# Designing a minibinder against pyruvate:ferredoxin oxidoreductase

The target is bacterial pyruvate:ferredoxin (flavodoxin) oxidoreductase.

Target sequence: MPKKDLGLLAMTYGNIYVAKVAMGANTNQTVKAFVEAEAYPGPSLIIAYSHCIAHGINMTLGHQEQKKAVACGHWPLYRFDPRLTEQGKNPLQLDSKAPTIEFEEYAYGENRYRTLKQSKPEAAAKLIKLASNDAVKRYALMEQLANLNCDK

Starting binder: DREEAFALVQEIFPDVSPEEVELEYYDEETNIYVARLGDSLIILRRDDGNDDRFILVIILPGN

Every structure and effect described here is computed, and none comes from a binding experiment.

## Arg53 to Leu, Gly62 to Val

Arg53, on the binder's fourth strand, hydrogen-bonds to the backbone of target Glu38 and lies against Tyr40, Pro41 and Gly42. Gly62, in the binder's tail, makes backbone hydrogen bonds with target Ser50, His74 and Tyr106.

With Leu and Val in their places, predicted affinity is lower, and the mutant has no reliable placement. Leucine cannot make arginine's side-chain hydrogen bond, though either substitution could be responsible.

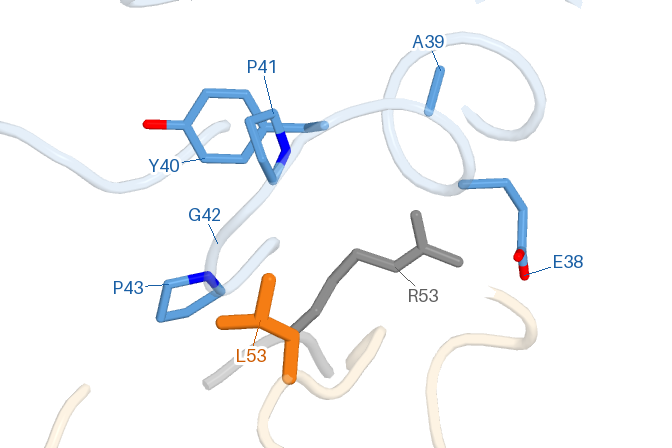
Arg53 to Leu, overlaid on the earlier pose near target Glu38 through Pro43, with the old side chain gray, the new one orange and target residues blue. The close-ups each come from a single predicted structure, whose polar contacts are dashed; some don't hold up in repeat predictions, and the text doesn't count them.

## Ile55 to Lys, Leu56 to Tyr, Leu60 to Gln

On the same binder strand, Ile55 contacts target Ala37, Glu38, Ser44 and Ile46. Leu56 pairs with the backbone of target Ser44 and Ile46 and touches Leu45. Leu60 pairs with target Ala48 and Ser50 and touches Leu6, Ile47 and Trp75.

The combination is expected to hurt, and the binder's position becomes uncertain. Added charge, bulk and polarity may suit this largely nonpolar surface poorly.

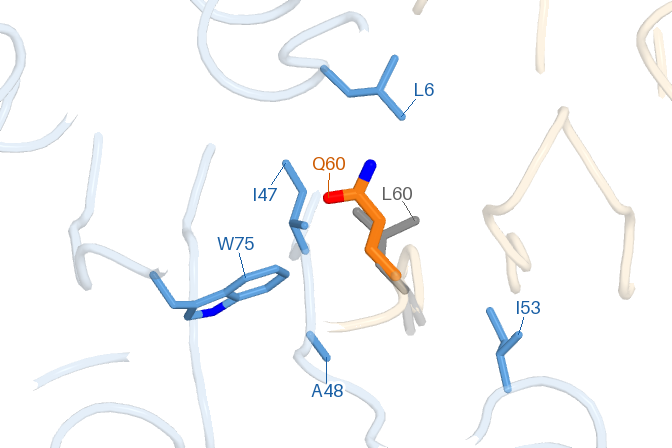
Leu60 to Gln, with target Leu6, Ile47 and Trp75.

## Arg53 to Trp, Ile55 to Ala

Both binder residues meet target Glu38, Arg53 by hydrogen bonding and Ile55 by packing between the target's helix and strand.

Predicted affinity is lower, and no dependable complex emerges. Alanine probably leaves a gap, while tryptophan may fit poorly where flexible arginine lay.

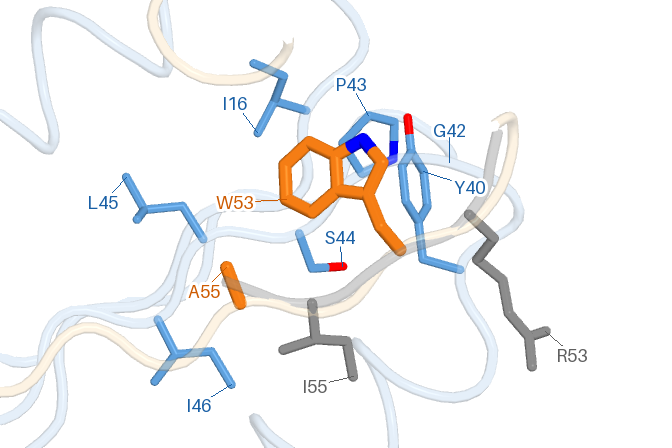
Arg53 to Trp and Ile55 to Ala, overlaid on the earlier pose near target Tyr40, Ser44 and Ile46.

## Leu60 to Glu, Gly62 to Pro

Binder Leu60 rests against target Leu6, Ile47 and Trp75, while Gly62 bonds through its backbone to target Ser50, His74 and Tyr106.

This pair is expected to help, and the mutant becomes the working design. Glu60 keeps the strand pairing and touches target Ile47 and Trp75, but not Leu6. Pro62 gives up the Ser50 bond, keeps the other two and meets target Tyr49 and Glu110. Elsewhere, binder Arg53 loses its bond to target Glu38, and binder Ile58 its contact with Ile47. Proline may outweigh these losses by adding packing and stiffening the tail, but its effect is not isolated.

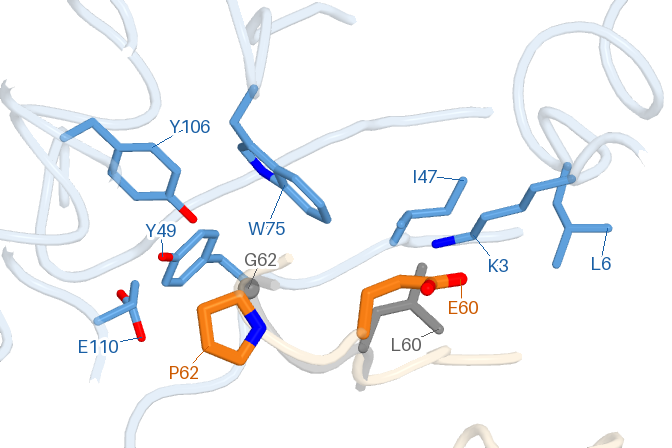
Leu60 to Glu and Gly62 to Pro, with target Ile47, Tyr49, Trp75 and Glu110.

## Leu41 to Ile, Ile59 to Val

In the working design, Leu41 on the third strand and Ile59 on the fourth both touch target Ile53. Ile59 also meets target Ser50.

The mutant has lower predicted affinity. Ile41 makes no consistent contact and Val59 retains only Ser50, so lost hydrophobic contact with target Ile53 may contribute.

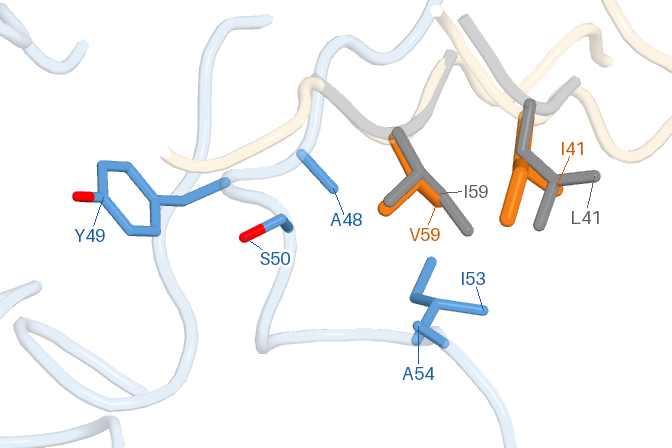
Leu41 to Ile and Ile59 to Val, with target Ser50 and Ile53.

## Ile59 to Phe

Here binder Ile59, which lies against target Ser50 and Ile53, changes alone.

Predicted affinity is much higher, and Phe59 joins the working design. It contacts target Ala48 instead of those two residues. Binder Ile58 trades target Leu45 for Ile47, and Glu60 gains target Leu6, while binder Phe13 and Asn63 lose target Leu9 and Arg112, respectively. The broad ring may seat the strand better, although the contacts alone do not explain so large a gain.

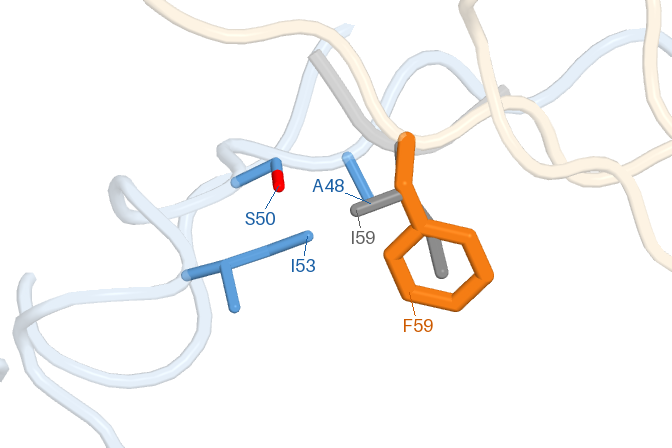
Ile59 to Phe, with target Ala48, Ser50 and Ile53.

## Asp52 to Gly, Arg53 to Lys, Glu60 to Leu

Binder Asp52 only grazes target Gly42 and Pro43, and Arg53 now sits loosely along target Glu38 through Gly42. Glu60 contacts target Leu6, Ile47 and Trp75.

Together the substitutions are expected to help, and all three enter the working design. Gly52 stays peripheral, Lys53 restores the hydrogen bond to the target's Glu38 backbone, and Leu60 touches target Leu6 and Ile47. The recovered bond and the removal of a charge from a nonpolar patch are both plausible causes.

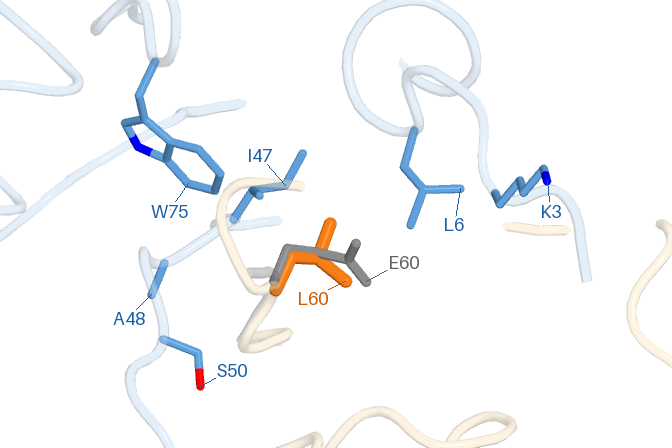
Glu60 to Leu, with target Leu6, Ile47 and Trp75.

## Leu56 to Gln

Binder Leu56 sits within the paired strand, its backbone bonded to target Ser44 and Ile46.

Glutamine is expected to hurt greatly, and the binder cannot be placed with confidence. Since glutamine could make the same backbone bonds, the likely problem is a polar side chain in hydrophobic surroundings.

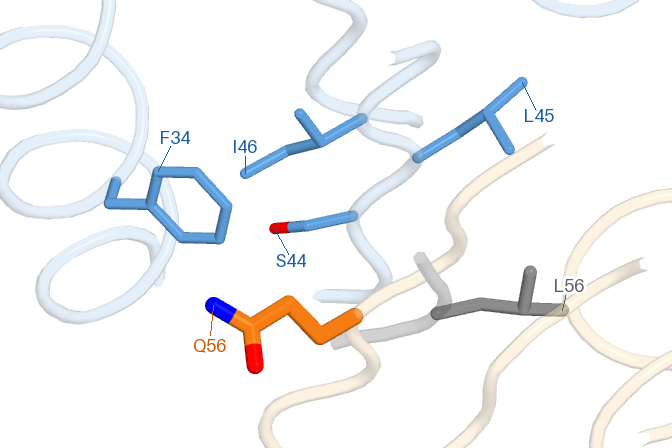
Leu56 to Gln, with target Ser44, Leu45 and Ile46.

## Lys53 to Phe

Binder Lys53 donates a hydrogen bond to the backbone of target Glu38, near the end of a helix.

With phenylalanine, predicted affinity is far lower and the binding mode is unresolved. Exposed carbonyls at a helix end probably favor a flexible, positive side chain over a rigid ring.

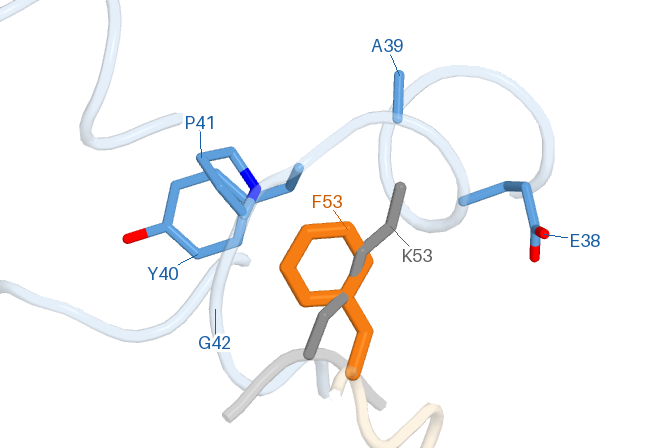
Lys53 to Phe, with target Glu38 through Gly42.

## Gly52 to Thr, Leu60 to Ser, Asn63 to Tyr

Binder Gly52 brushes target Gly42 and Pro43, and Asn63 brushes target His74, Arg112 and Tyr113. Leu60 leans on target Leu6 and Ile47.

Predicted affinity comes out lower. Thr52 remains marginal, and Ser60 keeps only the backbone pairing. Tyr63 touches target Arg112 and bonds through its backbone to target Lys3, while binder Leu56 picks up target Leu45. Losing leucine's packing at position 60 may outweigh these additions.

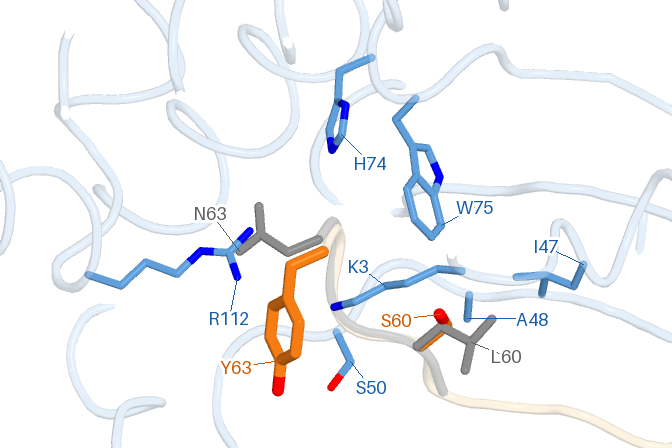
Leu60 to Ser and Asn63 to Tyr, with target Lys3, Ile47 and Arg112.

## Ile55 to Arg, Phe59 to Tyr

Binder Ile55 nestles among target Ala37, Glu38, Ser44 and Ile46, and Phe59 covers target Ala48.

This mutant's predicted affinity is much lower, with no trustworthy arrangement of the chains. Arginine may be too long and polar for that niche despite the nearby glutamate, though tyrosine's hydroxyl could also interfere.

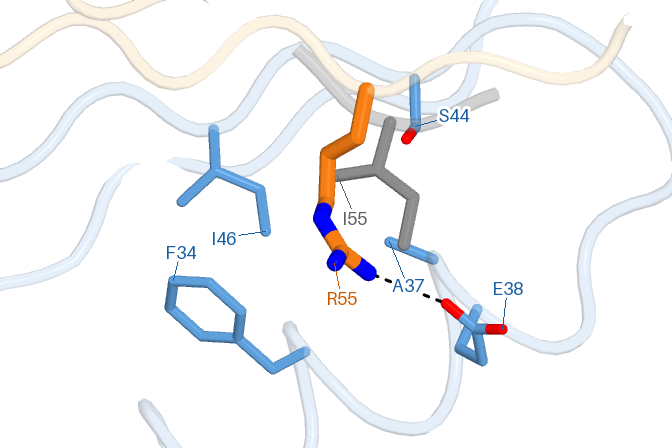
Ile55 to Arg, with target Ala37, Glu38, Ser44 and Ile46.

## Leu41 to Met, Phe59 to Thr, Leu60 to Val

Binder Leu41 now has no regular partner on the target. Phe59 touches target Ala48, and Leu60 touches target Leu6 and Ile47.

The set is expected to hurt considerably. Met41 skims target Ala54, Thr59 shifts to target Ser50, and Val60 shifts to target Trp75 while losing its backbone bond with Ser50. Binder Lys53 gains a bond to the backbone of target Tyr40, but Ile55 loses target Ile46. The smaller side chains at 59 and 60 probably seat the strand less well.

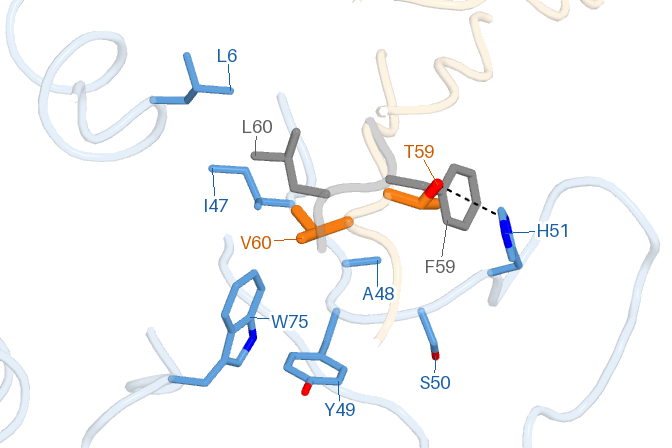
Phe59 to Thr and Leu60 to Val, with target Ala48, Ser50 and Trp75.

## Glu20 to Asp, Leu56 to Val, Leu60 to Ala

Glu20, in a binder loop, just reaches target Met1. Leu56 and Leu60 pair with the target strand, and Leu60 also contacts target Leu6 and Ile47.

Predicted affinity is far lower. Asp20 has no lasting contact, while Val56 and Ala60 keep their backbone bonds. Val56 and binder Ile58 gain target Leu45, but Ile58 loses Ile47 and Ala60 loses leucine's packing. Backbone pairing seems unable to make up for a poorly covered hydrophobic patch.

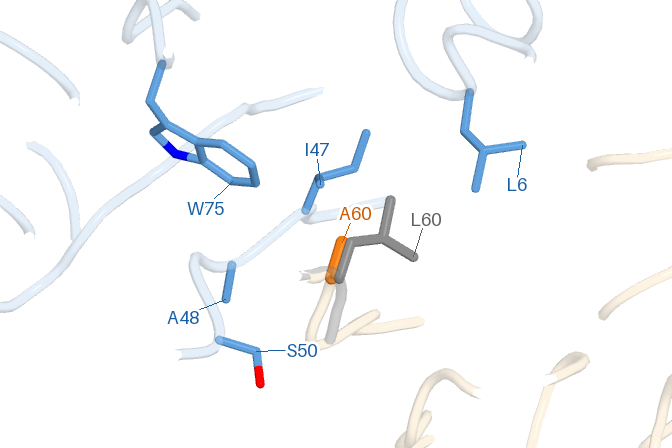
Leu60 to Ala, with target Leu6, Ile47 and Trp75.

## Glu20 to Ala

Binder Glu20 has only its glancing contact with target Met1.

Predicted affinity is essentially unchanged, and the working design keeps Glu20. Ala20 makes no persistent contact, which suggests that the previous mutant's loss comes mainly from position 56, 60 or both.

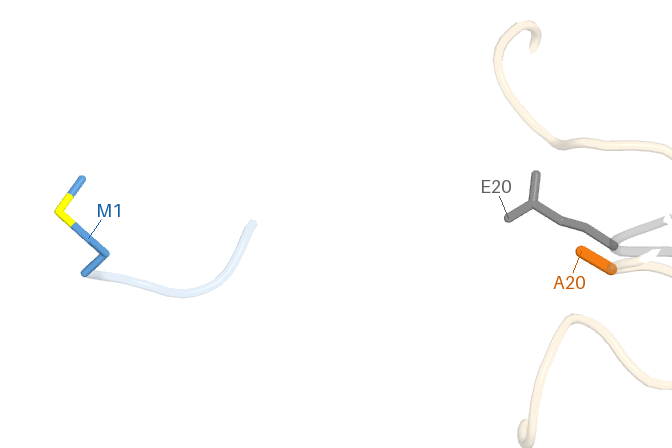
Glu20 to Ala, with target Met1.

## Phe54 to Trp, Val57 to Pro, Ile58 to Ala

Binder Phe54, Val57 and Ile58 touch target Pro43, Phe34 and Ile47, respectively. Phe54 also pairs with the backbone of target Ser44, and Ile58 with that of Ile46 and Ala48.

These substitutions are expected to hurt badly, leaving the docking uncertain. Proline likely distorts the strand, while alanine removes packing surface and tryptophan may crowd its site.

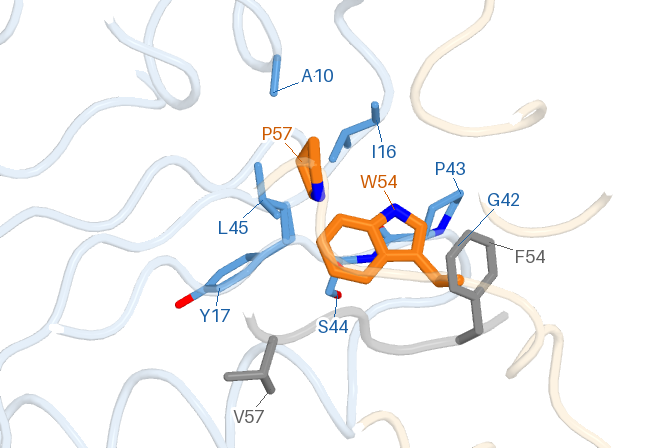
Phe54 to Trp and Val57 to Pro, overlaid on the earlier pose near target Ile16, Pro43 and Leu45.

## Lys53 to Tyr, Leu56 to Phe

Binder Lys53 bonds to the backbone of target Glu38, and Leu56 pairs with target Ser44 and Ile46.

With both replaced, predicted affinity is much lower and no convincing pose appears. Tyrosine may share phenylalanine's poor fit at 53, though the ring at 56 could contribute.

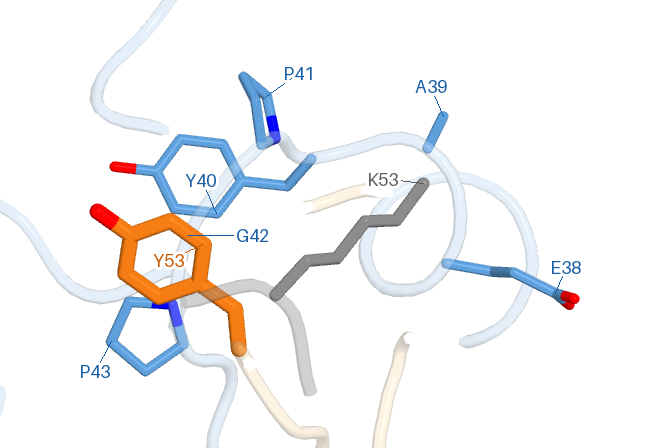
Lys53 to Tyr, with target Glu38 through Pro43.

## Lys53 to Phe, Leu56 to Phe

The same binder residues, bonded to target Glu38, Ser44 and Ile46, now both become phenylalanine.

The pair is expected to hurt severely, and the complex is again poorly defined. Phe53 alone gives a large predicted loss, so Phe56 offers no rescue, but its own effect remains unknown.

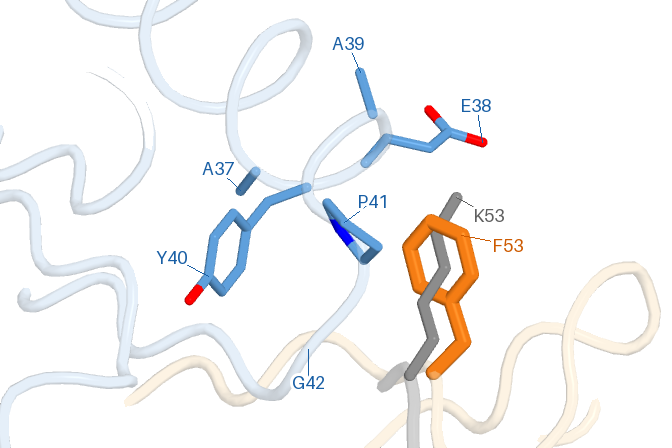
Lys53 to Phe, with target Ala37 through Gly42.

## The final design and what the target wants

The best design carries Asp52 to Gly, Arg53 to Lys, Ile59 to Phe and Gly62 to Pro, with position 60 back at leucine. Its predicted affinity is far higher than the starting binder's, and its interface is modelled confidently.

Final sequence: DREEAFALVQEIFPDVSPEEVELEYYDEETNIYVARLGDSLIILRRDDGNDGKFILVIFLPPN

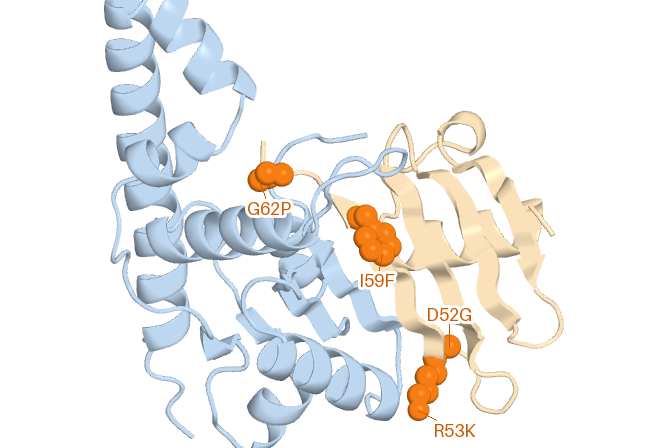
The final complex, with the target pale blue, the binder pale orange and side chains that differ from the start as orange spheres.

The predictions favor a binder strand whose positions 54, 56, 58 and 60 pair with the target backbone from Ser44 to Ser50. They favor hydrophobic side chains along it: Phe54 on target Pro43, Ile55 between target Ala37 and Ile46, Leu at 56, Val57 on target Phe34, Ile58 on target Ile47, and Leu60 on target Leu6 and Ile47. Phe59, over target Ala48, is the only gain traced to a single substitution.

At the strand's ends, they favor a flexible, positive donor such as Lys53 for the target's Glu38 backbone and, less certainly, Pro62 against target Tyr49. Binder Ile12, Phe13 and Pro14 cover target Leu6, Tyr13, Ile16 and Leu45, and binder Arg45 forms a salt bridge with target Glu38, although no mutant tests these positions.

The clearest things to avoid in these models are Phe at binder position 53 and Gln at 56. Mutants with several substitutions also argue against other aromatic or nonpolar residues at 53, a positive or tiny residue at 55, proline within the strand, and small side chains at 59 or 60.